# Interface edits in a minibinder against a Cro/Cl family transcriptional regulator

The target is a Cro/Cl family transcriptional regulator from Gammaproteobacteria.

Target sequence: MTPLVKNKIIHLANQSEIARRLGTKPQTVNLWFKNGVPAQKVLSLCECLEWRITPHEVAPDIYPNTNDGLPSEHLVLQVSN

Starting binder, the first parent sequence: QRLTFYRDKATNTVTAIAPASLSERDKAFILAQLQRLADNPSERTARRVARELRRRLGIPVEYIPPPQ

All structures and binding outcomes described here are computed; none has been measured.

## Strands 1 and 2 of the binder

The first design carries two edits, p.Arg2Gln and p.Thr15Gln. In the parent sequence, Arg2 lies in the N-terminal loop and forms a salt bridge with target Glu50, although target Arg52, a like charge, is also close. Thr15, in strand 2, hydrogen-bonds to target Gln78 and packs against it.

If p.Arg2Gln and p.Thr15Gln are applied to the binder together, predicted binding goes down by a large margin, and the parent sequence is retained. Gln2 now rests on Arg52, with no salt bridge to Glu50. Gln15 hydrogen-bonds to Glu57 and packs on Val76 and Gln78. Elsewhere, binder Tyr6 loses its hydrogen bond to Lys8, and binder Asp39 loses its bond to Asn81. The missing charge pair at Glu50 is a likely contributor, but the two edits are not separated.

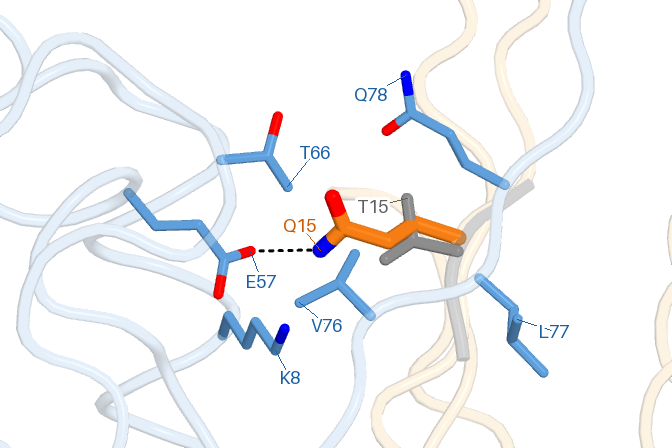
Close-up of p.Thr15Gln, with the old side chain in gray, the new one in orange and target residues, including Glu57, Val76, Leu77 and Gln78, in blue. Each close-up shows one of several predicted models, with close polar atoms joined by dashes; the discussion ignores those that don't recur across predictions.

The next design combines p.Tyr6Phe in strand 1 with p.Val14Pro in strand 2. Tyr6 hydrogen-bonds to target Lys8 and Glu57 and packs on both. Val14 pairs backbone to backbone with target Val79 and also covers it with its side chain.

The pair p.Tyr6Phe and p.Val14Pro is predicted to be strongly unfavorable for binding, so neither edit is kept. Phe6 makes only marginal contact with Lys8 and Glu57. Pro14 keeps the backbone hydrogen bond to Val79 but loses the side-chain packing. Binder Ile17, Lys27 and Gln35 each lose a contact as well, with Arg52, Leu77 and Asn81 respectively. Phenylalanine has no hydroxyl to replace the lost hydrogen bonds, and proline is generally a poor strand residue; either could contribute, and the design cannot say which matters more.

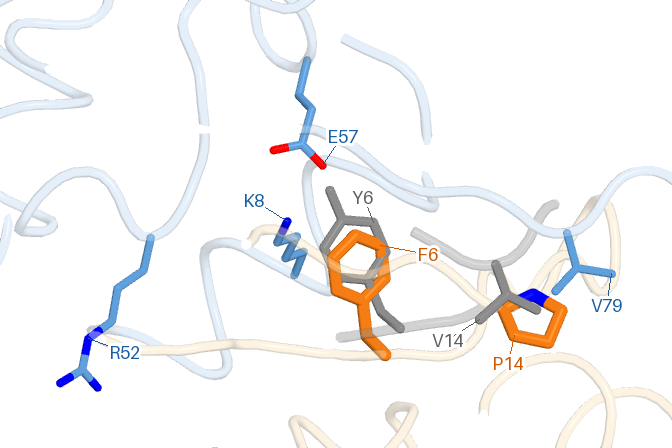
Close-up of p.Tyr6Phe and p.Val14Pro, with target residues Lys8, Arg52, Glu57 and Val79.

Position 6 is then edited alone, as p.Tyr6Arg. The residue replaced is the same Tyr6, bonded to target Lys8 and Glu57.

p.Tyr6Arg: a worse binder, by prediction, and the parent sequence stands. The Arg6 side chain forms a salt bridge with Glu57 and hydrogen-bonds to the backbone of Arg52. Binder Asp8 gains a salt bridge with Lys8, while Ile17 loses its packing on Arg52 and Thr54. The new salt bridges evidently do not compensate in the model; one possible reason is that a second positive charge sits poorly in a region that already holds Lys8 and Arg52.

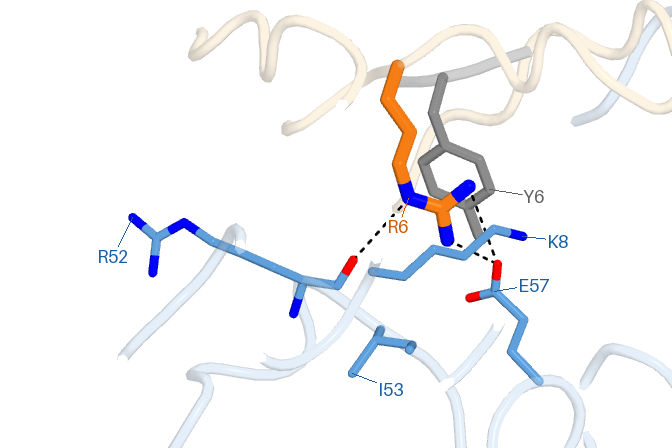
Close-up of p.Tyr6Arg, with target residues Lys8, Arg52, Ile53 and Glu57.

## The C-terminal loop, helix 1 and strand 3

Near the binder's C-terminus, the edit p.Pro65Ile replaces a loop proline that packs on target His11.

Variant p.Pro65Ile on the binder has a predicted affinity decreased relative to the parent sequence, and the edit is dropped. Ile65 exchanges the packing on His11 for a backbone hydrogen bond to the same residue. Its neighbors shift too: Pro66 settles on Lys8, and Pro67 leaves Leu4 and Asn7 for His11. Contacts are traded more than lost, so they do not clearly explain the decline.

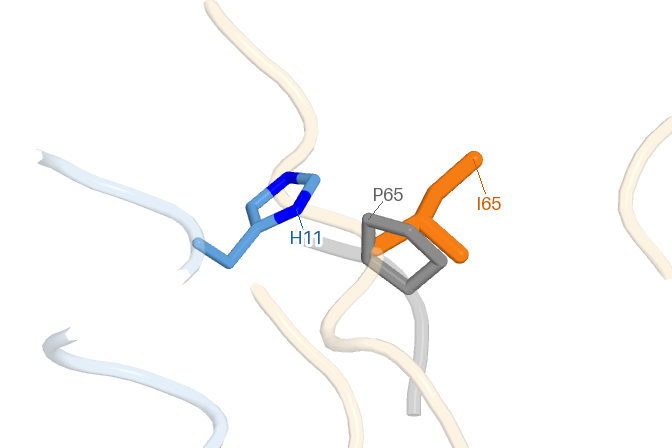
Close-up of p.Pro65Ile, with target residue His11.

In helix 1, the edit is p.Gln35Lys. Gln35 hydrogen-bonds to target Asn81, near the end of the target chain.

The binder bearing p.Gln35Lys is predicted to stick to the target about as well as the parent sequence, which is left unchanged. Lys35 no longer bonds to Asn81 but packs along Val79, and binder Lys27 loses its contact with Leu77. The new packing may offset the lost hydrogen bond.

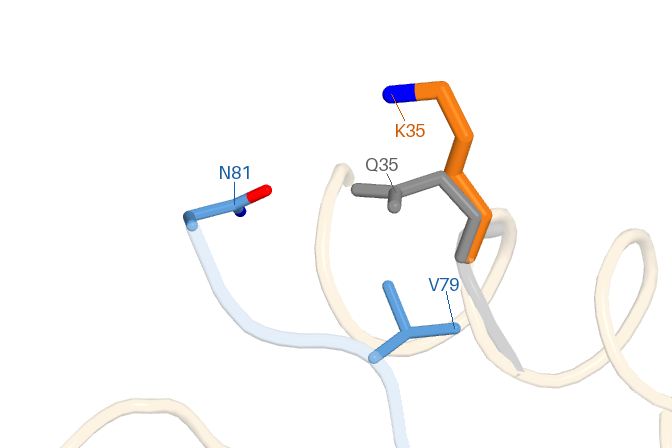
Close-up of p.Gln35Lys, with target residues Val79 and Asn81.

The following design edits strand 3, with p.Glu62Leu. Glu62 forms a salt bridge with target Arg52.

With p.Glu62Leu in place, the binder appears, in the predictions, to underperform the parent sequence by a wide margin; Glu62 stays. Leu62 comes only marginally near Leu12 and leaves Arg52 without its partner. Tyr6 loses its hydrogen bond to Lys8, Lys27 its packing on Leu77 and Ile64 its packing on Leu12, while the Pro65 backbone gains a hydrogen bond to Asn7. The likeliest reason is the loss of the negative charge facing Arg52.

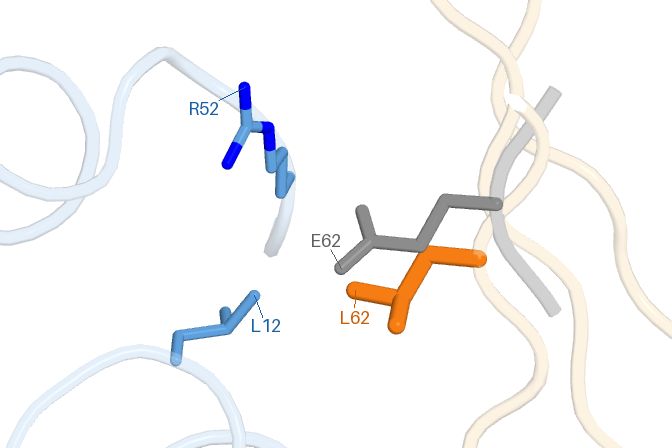
Close-up of p.Glu62Leu, with target residues Leu12 and Arg52.

Back in helix 1, the edit is p.Leu34Asn. Leu34 packs on target Leu77 and Val79.

If p.Leu34Asn is applied to the binder, predicted binding stays about flat, and Leu34 is kept. Asn34 makes little more than a glancing contact with Val79, but the neighboring binder residue Leu31 now packs there. That substitution of one leucine for another may be why the polar residue is tolerated.

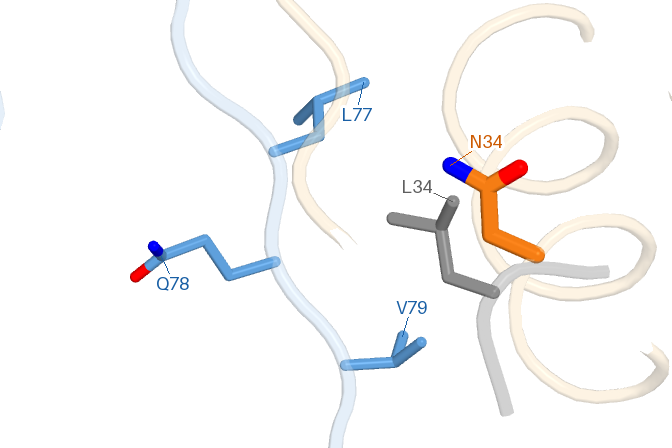
Close-up of p.Leu34Asn, with target residues Leu77, Gln78 and Val79.

## Strand 1, strand 3 and helix 2

Position 6 is edited again, now as p.Tyr6Ser. Tyr6 still has its hydrogen bonds to target Lys8 and Glu57 and its packing on both.

p.Tyr6Ser is favorable for binding, by prediction, and Ser6 is carried forward in a new parent sequence. The contacts alone would not suggest this. Ser6 sits only loosely against Lys8, the contact of Lys27 with Leu77 disappears, and Pro65 exchanges its packing on His11 for a backbone hydrogen bond to Asn7. A small, uncharged side chain may simply be easier to accommodate here than tyrosine or arginine.

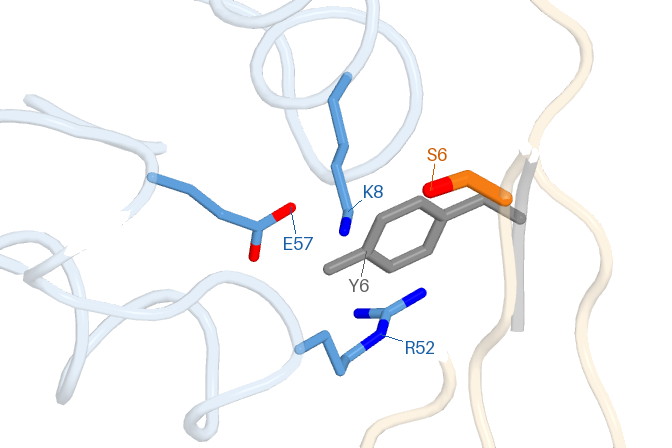
Close-up of p.Tyr6Ser, with target residues Lys8, Arg52 and Glu57.

On this Ser6 background, the next design joins p.Glu62Lys and p.Tyr63Lys in strand 3. Glu62 holds its salt bridge with target Arg52, while Tyr63 lies at the fringe of the interface, only just reaching His11.

p.Glu62Lys with p.Tyr63Lys: a far worse binder, by prediction, and both edits are discarded. Neither lysine keeps a steady contact with the target. Arg2 and Ile17 move off Arg52, and Ile17 also leaves Ile53, though it gains packing on His74; Ile64 gains packing on Arg52. Replacing a negative charge with a positive one opposite Arg52 is a probable cause, but the share due to position 63 is unresolved.

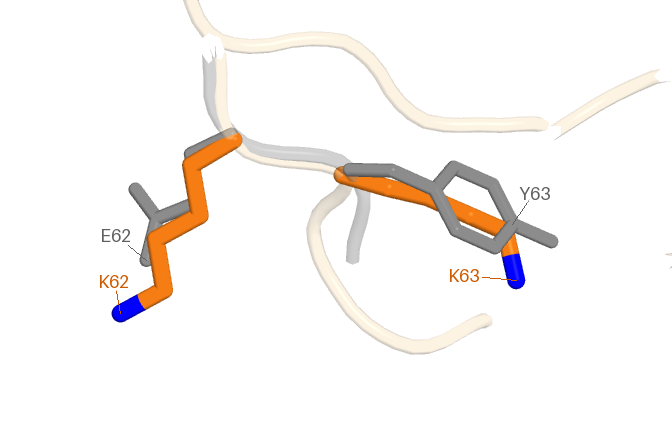
Close-up of p.Glu62Lys and p.Tyr63Lys, with the old binder laid onto the new pose and no target residue close enough to be drawn.

Helix 2 is represented by p.Glu52Ala. Binder Glu52, not to be confused with target Arg52, has no steady contact with the target.

Variant p.Glu52Ala on the binder has a predicted affinity roughly matched to the parent sequence, which does not change. Ala52 makes no steady contact either. The result is consistent with a position outside the interface.

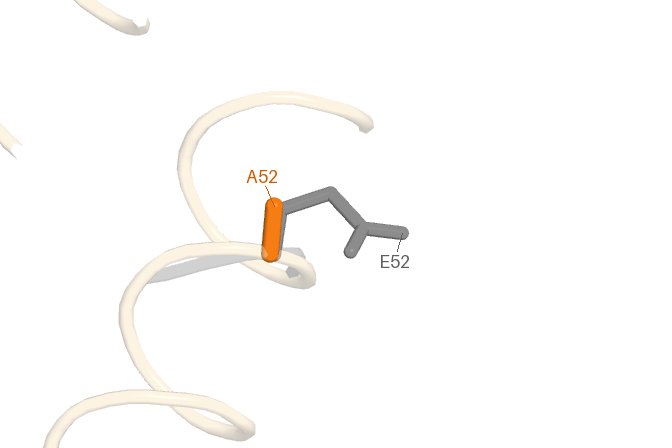
Close-up of p.Glu52Ala, where no target residue is close enough to be drawn.

In strand 3, the edit p.Ile64Gln replaces an isoleucine that packs on target Lys8, His11 and Leu12.

The binder bearing p.Ile64Gln is predicted to stick to the target far worse than the parent sequence, so Ile64 remains. Gln64 has only marginal contact with Lys8, Leu12 and Arg52, and the backbone hydrogen bond from Pro65 to Asn7 is gone. A polar side chain probably cannot replace the hydrophobic packing that isoleucine provides.

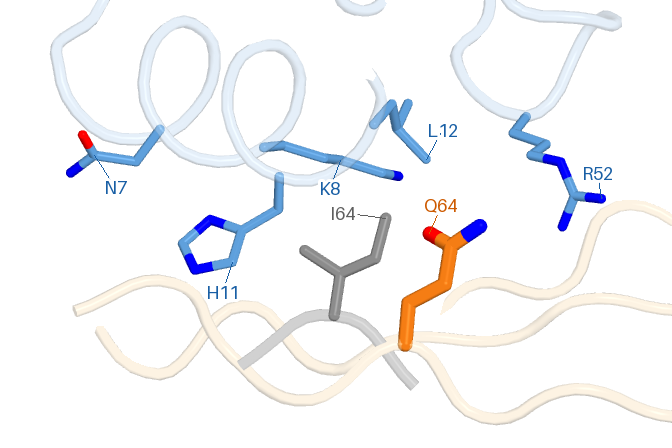
Close-up of p.Ile64Gln, with target residues Asn7, Lys8, His11, Leu12 and Arg52.

## The C-terminus, helix 1 and strand 2

At the end of the C-terminal loop, the edit is p.Pro67Arg. Pro67 packs on target Leu4 and Asn7.

With p.Pro67Arg in place, the binder appears, by prediction, to match the parent sequence approximately, and Pro67 is retained. Arg67 only grazes Asn7. Other binder residues gain contacts: Ser6 hydrogen-bonds to Lys8, Val14 packs on Val79 and Pro65 packs on His11. These gains may balance the loss at the terminus.

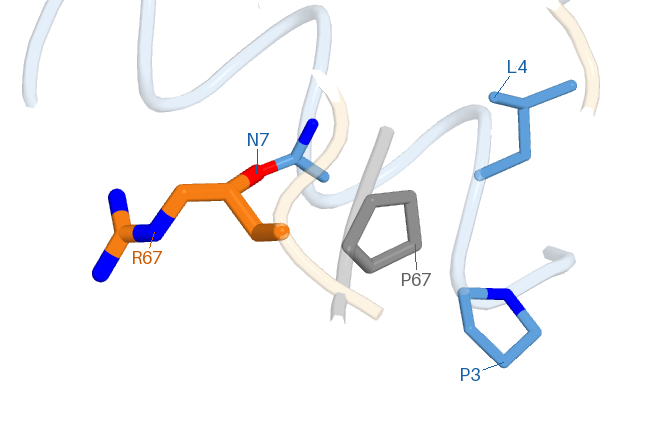
Close-up of p.Pro67Arg, with target residues Pro3, Leu4 and Asn7.

Helix 1 is edited at its far end, with p.Ala38His. The backbone of Ala38 hydrogen-bonds to target Asn81.

If p.Ala38His is applied to the binder, predicted binding stays roughly flat, and Ala38 is kept. His38 packs on Val79 and Ser80 and hydrogen-bonds to Asn81, and Ser6 gains a bond to Lys8. Against this, Gln35 and Asp39 lose their hydrogen bonds to Asn81, and Thr13 its packing on Gln78. The larger side chain seems to replace existing contacts more than add to them.

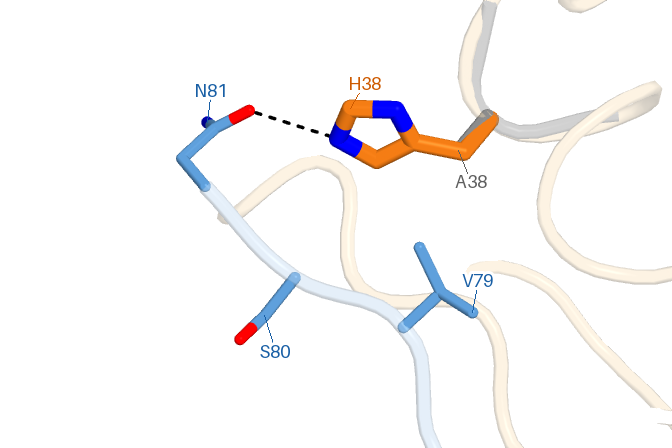
Close-up of p.Ala38His, with target residues Val79, Ser80 and Asn81.

The next design pairs p.Ala18Val in strand 2 with p.Lys27Arg in helix 1. Ala18 pairs backbone to backbone with target Leu75, and Lys27 packs on that same leucine.

The combination of p.Ala18Val and p.Lys27Arg is favorable for binding, by prediction; both edits join Ser6 in the new parent sequence. Val18 keeps the backbone hydrogen bond and adds side-chain packing on Leu75 and Leu77. Arg27 packs on Leu77 instead of Leu75. Ser6 now hydrogen-bonds to Lys8, Asn12 pairs through its backbone with Asn81, and Pro65 packs on His11, while Gln35 loses its bond to Asn81. Valine's extra hydrophobic surface is a plausible source of the gain, though the effect of Arg27 is not isolated.

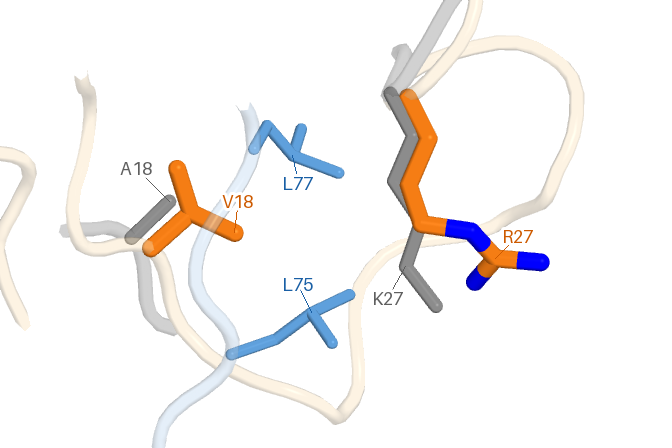
Close-up of p.Ala18Val and p.Lys27Arg, with target residues Leu75 and Leu77.

## Strand 3 and the turn between strands 1 and 2

Position 62 returns with p.Glu62Lys, this time without an edit at position 63. Glu62 again forms the salt bridge with target Arg52.

p.Glu62Lys: a worse binder, by prediction, and Glu62 is retained. Lys62 packs on Leu12 and Arg52. Thr4 gains a hydrogen bond to Arg52, but the Arg2 side chain exchanges its salt bridge with Glu50 for a hydrogen bond to that residue's backbone, and Arg27 leaves Leu77. As with the earlier edits here, the negative charge facing Arg52 is missing, which probably accounts for much of the decline.

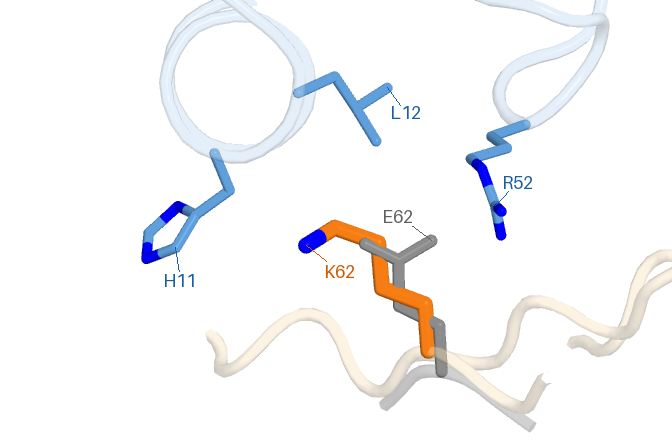
Close-up of p.Glu62Lys, with target residues His11, Leu12 and Arg52.

The loop joining strands 1 and 2 is edited with p.Lys9Pro. Lys9 has no steady contact with the target.

Variant p.Lys9Pro on the binder has a predicted affinity increased relative to the parent sequence, and Pro9 is carried forward. Pro9 itself only skims Leu4. Val14 gains packing on Val79, while the backbone pairing of Asn12 with Asn81 is lost. These contacts explain little; proline may help by making the loop more rigid.

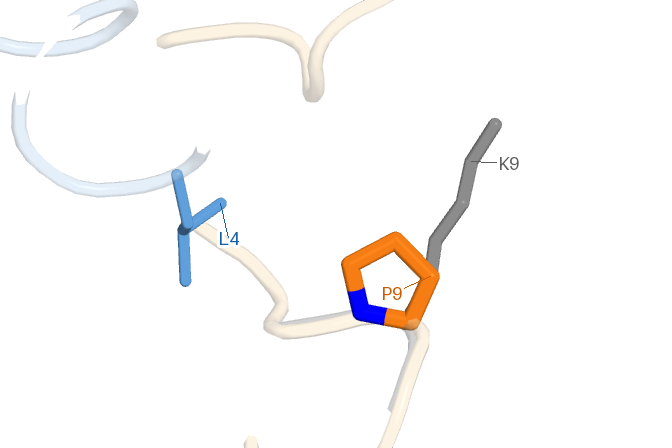
Close-up of p.Lys9Pro, with target residue Leu4.

## The complete interface

The overall best is this design, which combines p.Tyr6Ser, p.Lys9Pro, p.Ala18Val and p.Lys27Arg. It is predicted to bind far better than the starting binder, with a confidently modelled interface.

Final binder sequence: QRLTFSRDPATNTVTAIVPASLSERDRAFILAQLQRLADNPSERTARRVARELRRRLGIPVEYIPPPQ

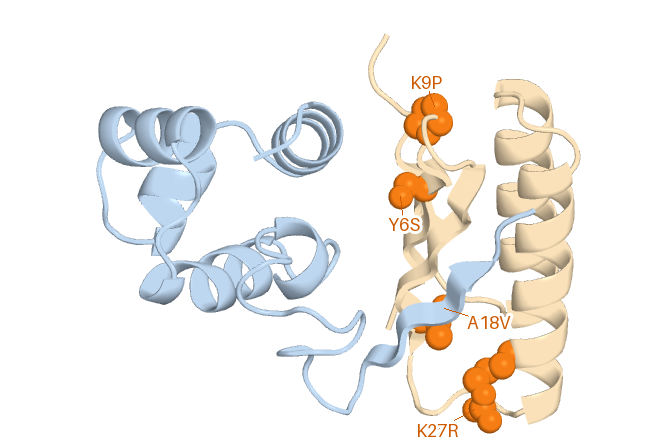
The whole final complex, with the target in pale blue, the binder in pale orange and the side chains that differ from the start as orange spheres.

## What this target wants from a binder

The predictions favor a strand that pairs with the target's C-terminal strand. Binder residues 14, 16, 18 and 20 make backbone hydrogen bonds to Val79, Leu77, Leu75 and Glu73. Valine at 18 suits the exposed leucines, with the doubt that it was tested only alongside Arg27. Proline at 14 is best avoided, though its harm was never separated from that of Phe6. In helix 1, Ile30, Leu31 and Leu34 cover Leu77, but position 34 also tolerates asparagine.

The clearest requirement is at position 62, where glutamate faces Arg52: leucine and lysine are both predicted to be worse. Position 64 favors a hydrophobic side chain against Lys8, His11 and Leu12, since glutamine is strongly disfavored. Arginine at 2 complements Glu50, although its only replacement was tested together with an edit at 15.

Position 6 favors small, polar serine over tyrosine or arginine, even though serine makes fewer contacts, so counting contacts alone can mislead. Proline is preferred to isoleucine at 65, and to lysine at 9. Positions 35, 38, 52 and 67 accept the single replacements tried with little predicted change, which makes them more suitable for adjusting other properties than for seeking affinity.